# Fitting an antibody to a basic strand of a DUF1659 protein

An arginine heads a run of three positively charged residues along one strand of our target, a DUF1659 domain-containing protein from Clostridium oceanicum. The binder is an antibody Fv, with its VH and VL chains each numbered sequentially. All structures and binding outcomes here come from computation, and none has been measured.

Target sequence, possibly one domain of the protein: MAVAAHKNDSDIVLTLAAGLDKDGKEILRRKTISKINVNANDEDLFTIATEIEKVLMYEVREINRVDKSALIQEG

Starting design: VH: QVQLQQPGAELVMPGASVKLSCKASGYTFTSYLIHWVKQRPGEGLEWIGEIITKLGLTNDNQKFKGKATLTVDKSSSTAYMQLSSLTSEDSAVYYCARLDSRLPNSLGMAYWGQGTSVTVSS VL: DIQMTQSPSSLSASLGGKVTITCKASQDINILLAWYQHKPGKGPRLLIHYADRLVPGIPSRFSGSGSGRDYSFSISNLEPVDIATYYCLQDYDRDTFGAGTKLELK

Co-folded model of the target and the binder:
Amino acid sequence: MAVAAHKNDSDIVLTLAAGLDKDGKEILRRKTISKINVNANDEDLFTIATEIEKVLMYEVREINRVDKSALIQEG
Amino acid sequence: QVQLQQPGAELVMPGASVKLSCKASGYTFTSYLIHWVKQRPGEGLEWIGEIITKLGLTNDNQKFKGKATLTVDKSSSTAYMQLSSLTSEDSAVYYCARLDSRLPNSLGMAYWGQGTSVTVSS
Amino acid sequence: DIQMTQSPSSLSASLGGKVTITCKASQDINILLAWYQHKPGKGPRLLIHYADRLVPGIPSRFSGSGSGRDYSFSISNLEPVDIATYYCLQDYDRDTFGAGTKLELK
């Protein structure tokens, strides 16, 4: 019996630079964008993150794609 | 100046849906996120989610999945929140707000609507 | 989701006194914490952001402190105008309010 993953949810998680603390250490925050098209390619998601960076006026330190999949027995 | 205009009240029937509006003025609508916040009578504030107005993308509180849907109409500078399958638990004041201010690197929100009081008849 | 445990749920204090309210986060929130004052019939008012940075125009009798998971907010020289409910809000990810603290004057 084969088991397949069926992607059913995708998020973008941005790690943003939110300034410096009193010790001069960078303050990092997260922004999660939900309900991204599961079929979007990585280049499209990177472009979306860049547009979000412009709106937020925070510098993006990290862009993560997070996918959720159901494991289904096919047979 | 920056204003978020909300209708004062909505009376709705149980099981129905309602679409709440938040009309922005005094700034470039697509340059800022819009947040939605719930407050039941005698209870605290509860964050529902936020929408990136330029892109229509959302960051949602998991508690409100299936209950609240956030959208925008960029041409009218209006954010919307649709509440579905209304019950008495949904009777509350609902605020829209700009919670992420870039100037001067504000963490919190300086601009709030006056809130819409939703009453679900019982 | 990040949980914010705010204490106490209510306070009674005398004019000219001092009160302290705390919020504990379920994880490190990197000082990304704000304090709000909320009075009936109005939208919430931002008092403090980044845990201890007073917003311009807010009186210096309001103060905040903390790091990591543990945060405190104080009002000194209490005035009748300070009767309100106070909330912490974490803005590290998917904003979460504390349950609120109702402040009453004796």

That arginine is target R29, followed by R30 and K31. In the starting model, VL lies along this strand, VH E50 and D100 offer it negative charges, and CDR-H2 rests against the target's helical residues E51, I52, V55 and L56. Each round tests one mutation on the reference, the best design so far.

## Round 1: VH L55→F

VH L55, in CDR-H2, packs against target E51 and I52. With phenylalanine here, the binder is predicted to bind as readily as before. The ring keeps those neighbours and adds target V55, suggesting that this helical surface accepts either hydrophobic side chain. The reference stays.

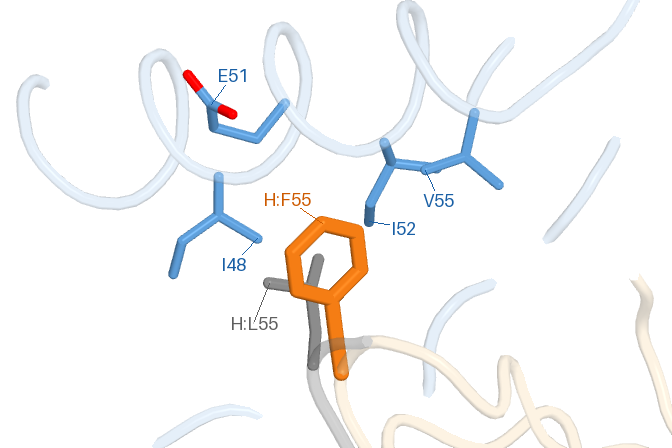
VH L55→F near target I48, E51, I52 and V55, with the old side chain gray, the new one orange and target residues blue. The close-ups each come from a single predicted structure, whose polar contacts are dashed; the description keeps to bonds found in a majority of the models.

## Round 2: VL D93→Y

VL D93, in CDR-L3, lies against target R30 and hydrogen-bonds to T32. Following the mutation, the complex is predicted to be less stable, so aspartate remains.

Tyrosine keeps both interactions but reaches nothing new. Nearby, VL N30 loses its hydrogen bond to the target L28 backbone, and VL Y92 shifts from target R30 to L28. The ring may disturb its neighbours without offering enough in return.

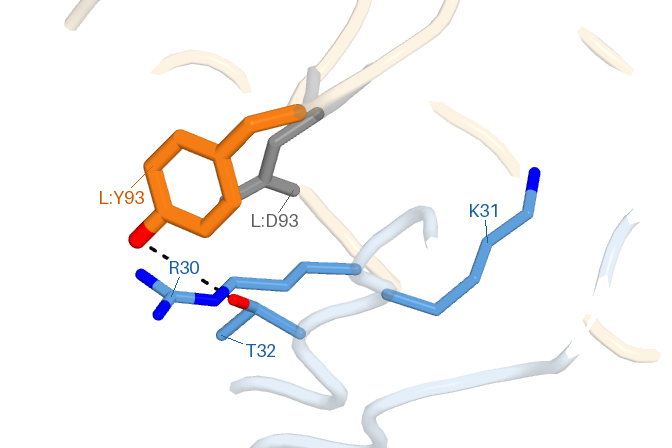
VL D93→Y beside target R30, K31 and T32.

## Round 3: VH S106→Y

VH S106, in CDR-H3, only grazes target Y58. The tyrosine variant matches the reference in predicted binding and is set aside. Its ring finds no lasting partner on the target, so the extra bulk appears to go unused.

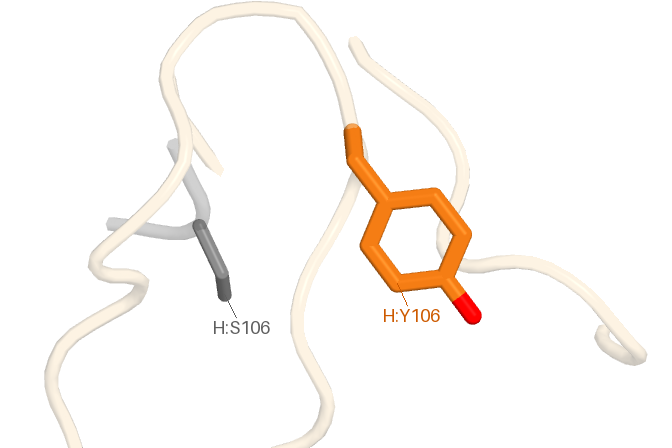
VH S106→Y, with the old binder overlaid on the new pose and no target residue near enough to draw.

## Round 4: VH R102→S

VH R102, also in CDR-H3, has no persistent contact with the target. With serine, predicted binding is about the same, and the reference stands. Serine makes no contact either, and the lost positive charge seems to matter little here.

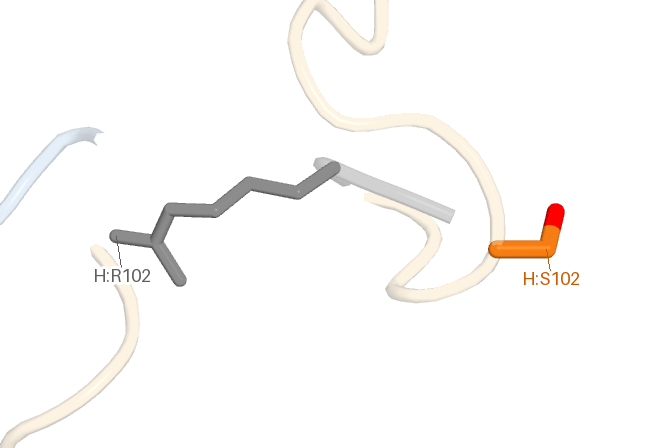
VH R102→S, with the old binder overlaid on the new pose and no target residue close enough to show.

## Round 5: VH S101→D

VH S101, in CDR-H3, brushes target Y58. After the mutation, the modelled complex is about equally stable, so serine stays. An acid might seem a natural match for a basic strand, but this aspartate engages nothing on the target. A charge probably needs a partner within reach.

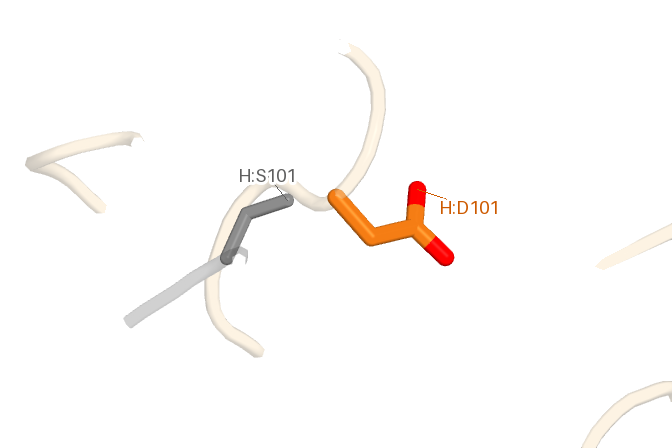
VH S101→D, with the old binder overlaid on the new pose and no target residue in drawing range.

## Round 6: VH Y32→L

VH Y32, in CDR-H1, makes only glancing contact with target V55. The leucine variant outperforms the reference in predicted binding and takes its place.

Leucine itself has no steady hold on the target. Elsewhere, VH L57 gains packing on target I52, and VH D60 gains packing and a backbone hydrogen bond with target S34. VH I52 leaves target I33, and VL R94 loses its bond to S34. The smaller side chain may let CDR-H2 settle differently, though these mixed shifts do not establish a cause.

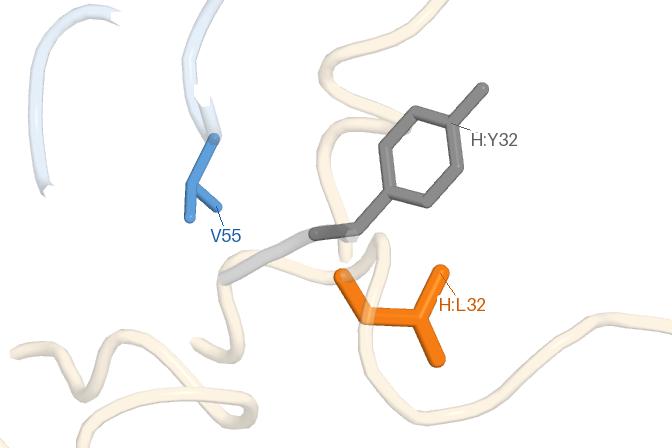
VH Y32→L near target V55.

## Round 7: VH N105→R

VH N105, in CDR-H3, rests on target A18. Carrying arginine, the binder is expected to bind much as before, so asparagine is retained. The longer side chain keeps A18 and reaches target Y58, but VH S106 loses a backbone hydrogen bond to that tyrosine. Gain and loss may cancel.

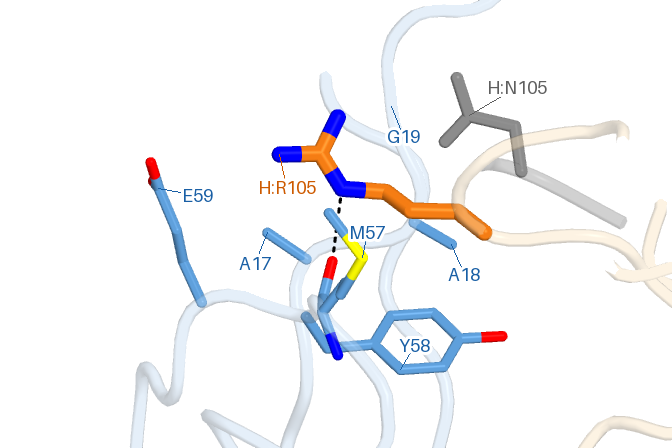
VH N105→R among target A17, A18, G19, M57, Y58 and E59.

## Round 8: VH T53→P

VH T53 sits in CDR-H2 without a regular target contact. Following the mutation, the computed complex is less stable, and proline is dropped.

Proline makes no contact either, and interactions elsewhere actually increase, including a salt bridge from VH K54 to target E51. The contacts therefore do not explain the result. Proline restricts the backbone and lacks an amide hydrogen, which could strain this loop.

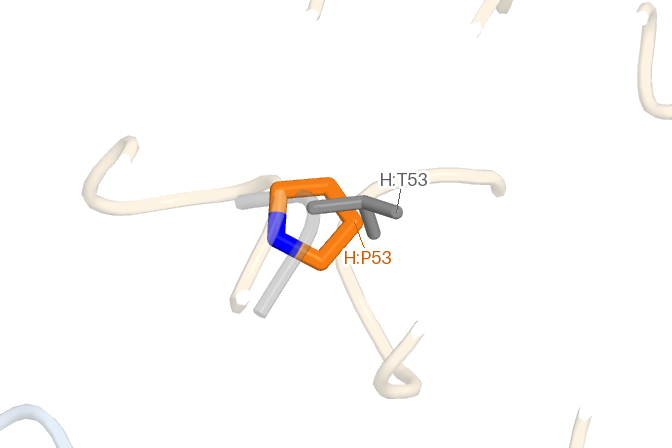
VH T53→P, with no target residue near enough to draw.

## Round 9: VL D52→F

VL D52, in CDR-L2, lies just within reach of target K22. The phenylalanine variant underperforms the reference in predicted binding and is discarded. The ring finds no stable contact. Even a loose pairing of acid and lysine may be worth more than a hydrophobic group with nothing to cover.

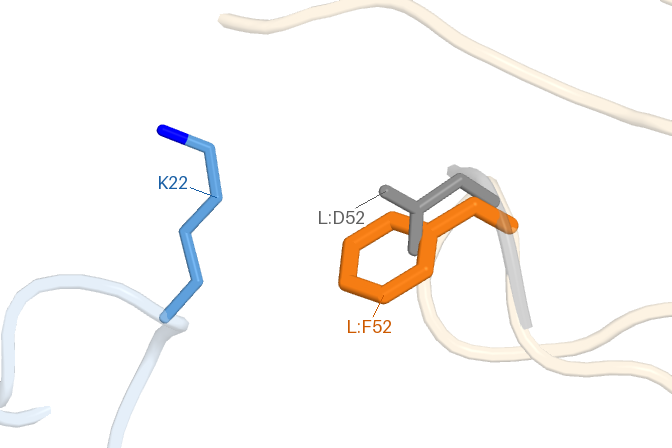
VL D52→F near target K22.

## Round 10: VL Y50→F

VL Y50, in CDR-L2, packs on target A18 and I27 and hydrogen-bonds to the A18 backbone. Without its hydroxyl, the binder is predicted to bind about as well, and the reference is unchanged. Phenylalanine keeps the packing but loses the hydrogen bond, suggesting that the bond contributes little.

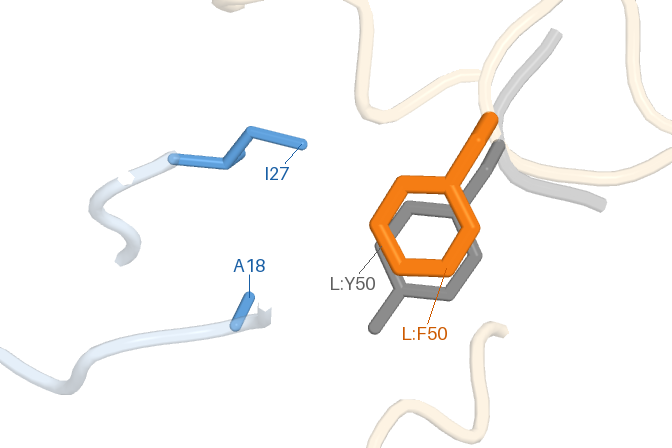
VL Y50→F against target A18 and I27.

## Round 11: VL D93→W

In the current reference, VL D93 simply leans on target R30. With tryptophan, the complex is predicted to be more stable, and this design becomes the reference.

The indole packs on target R30 and V13 and hydrogen-bonds to T32. This comes despite VH N59 losing its bond to the T32 backbone and VL R94 losing its salt bridge to target D11. Tyrosine, tried on the earlier reference, also bonded to T32 but never reached V13. Covering that hydrophobic valine is thus a likelier explanation than aromatic character alone.

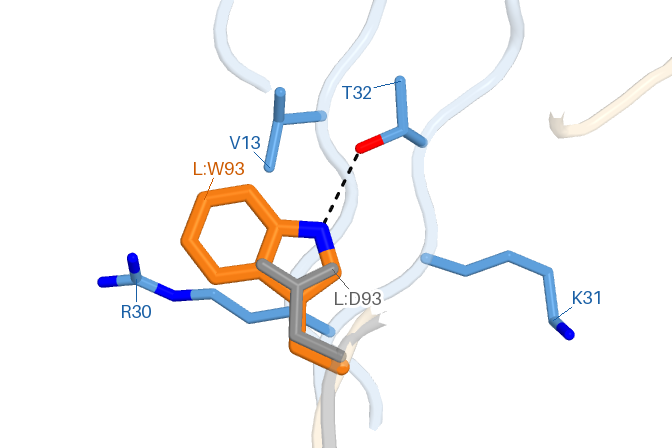
VL D93→W beside target V13, R30, K31 and T32.

## Round 12: VL Y92→F

VL Y92, in CDR-L3, packs against target L28 and R29, while its backbone hydrogen-bonds to that of R30. Phenylalanine comes out level with the reference in predicted binding and is not adopted. All those interactions survive, as we would expect if they depend on the ring and main chain.

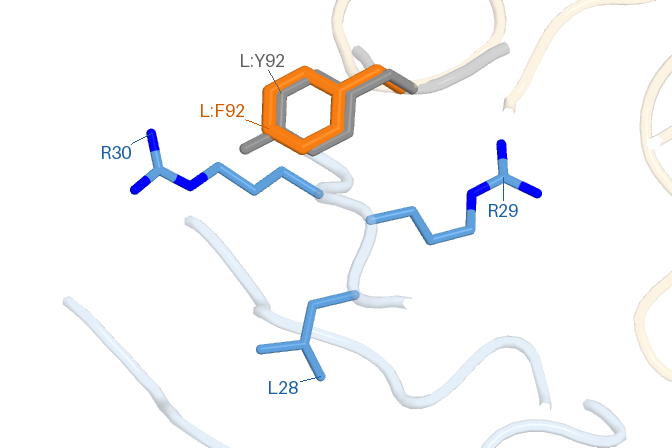
VL Y92→F along target L28, R29 and R30.

## Round 13: VL R53→I

VL R53, in CDR-L2, hydrogen-bonds to the backbone of target L20. With isoleucine, the binder is predicted to bind far less readily, so arginine stays.

The short, nonpolar side chain cannot make that bond and finds no substitute contact. Neighbouring VL D52 also loses the salt bridge it now forms with target K22. The arginine probably anchors this edge of the interface.

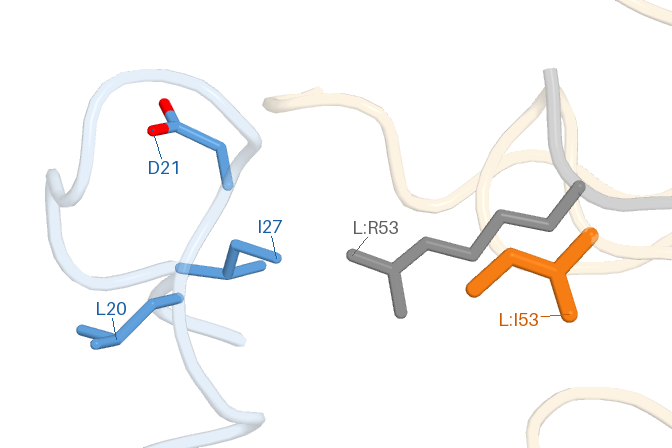
VL R53→I near target L20, D21 and I27.

## Round 14: VH L107→D

VH L107, in CDR-H3, scarcely reaches target R29. Following the mutation, the modelled complex is more stable, and aspartate is carried forward in the new reference.

VH D107 forms a salt bridge with target K31, hydrogen-bonds to Y58, and packs on R29 and Y58. VH N105 also gains a backbone hydrogen bond to R29. Unlike the aspartate at VH 101, this one has charged and polar partners within reach, which likely explains the gain.

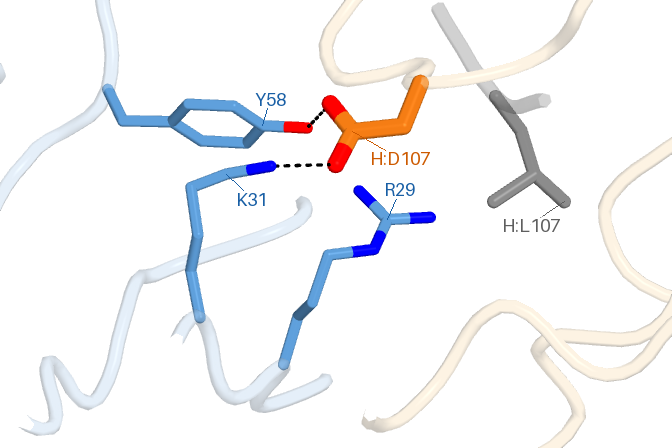
VH L107→D among target R29, K31 and Y58.

## Round 15: VL Y92→F

With VH D107 in place, VL Y92 packs on target R30 as well as L28 and R29. Phenylalanine again matches the reference in predicted binding, and tyrosine is kept. The packing on R30 disappears, but the remaining packing and the backbone bond hold. The hydroxyl seems dispensable in both settings.

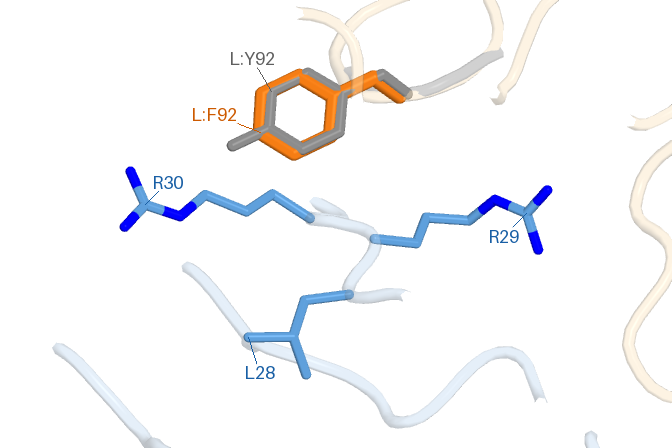
VL Y92→F beside target L28, R29 and R30.

## Round 16: VH D107→K

VH D107 pairs with target K31, bonds to Y58 and lies against R29. With the charge reversed, the binder is predicted to bind less readily, so aspartate remains. Lysine still touches R29, but loses Y58 and brings a positive charge close to K31. Repulsion in place of a salt bridge is the likely cost, consistent with aspartate's advantage over leucine.

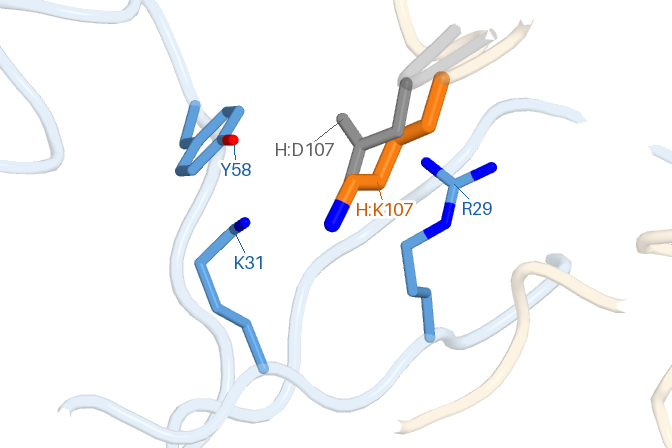
VH D107→K near target R29, K31 and Y58.

## The best design

The design from round 14 is the best overall, combining VH Y32→L, VL D93→W and VH L107→D. It is predicted to bind far better than the start, and its interface is modelled with confidence.

Final design: VH: QVQLQQPGAELVMPGASVKLSCKASGYTFTSLLIHWVKQRPGEGLEWIGEIITKLGLTNDNQKFKGKATLTVDKSSSTAYMQLSSLTSEDSAVYYCARLDSRLPNSDGMAYWGQGTSVTVSS VL: DIQMTQSPSSLSASLGGKVTITCKASQDINILLAWYQHKPGKGPRLLIHYADRLVPGIPSRFSGSGSGRDYSFSISNLEPVDIATYYCLQDYWRDTFGAGTKLELK

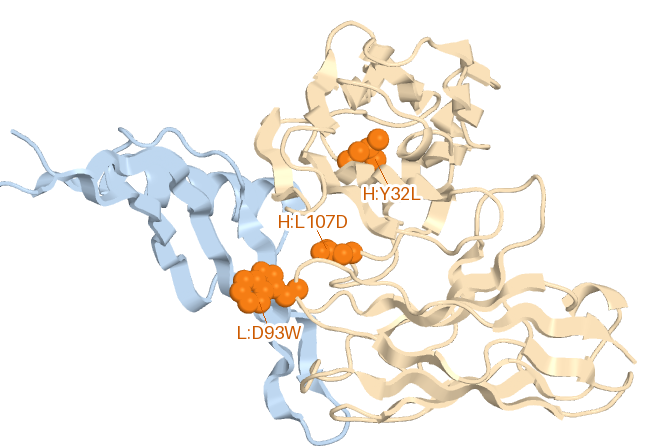
The final complex, with the target pale blue, the binder pale orange and the side chains that differ from the start as orange spheres.

## What this target wants

The predictions favor acids placed directly against the basic strand. VH D107 and E50 pair with target K31, and VL D91 with R29, although only position 107 is tested here. They also favor tryptophan at VL 93, reaching target V13, and arginine at VL 53, bonding to the L20 backbone, with aspartate beside it at VL 52.

The rings at VL 50 and 92 can be tyrosine or phenylalanine. Hydrophobic CDR-H2 residues cover the helical patch around target I52 and V55, with leucine or phenylalanine serving at VH 55. Leucine is favored over tyrosine at VH 32, apparently indirectly.

The models argue against lysine at VH 107, proline at VH 53, tyrosine at VL 93, phenylalanine at VL 52 and, above all, isoleucine at VL 53. The substitutions tried at VH 101, 102, 105 and 106 bring no predicted gain: a new charge or larger side chain seems to need a well-matched partner within reach.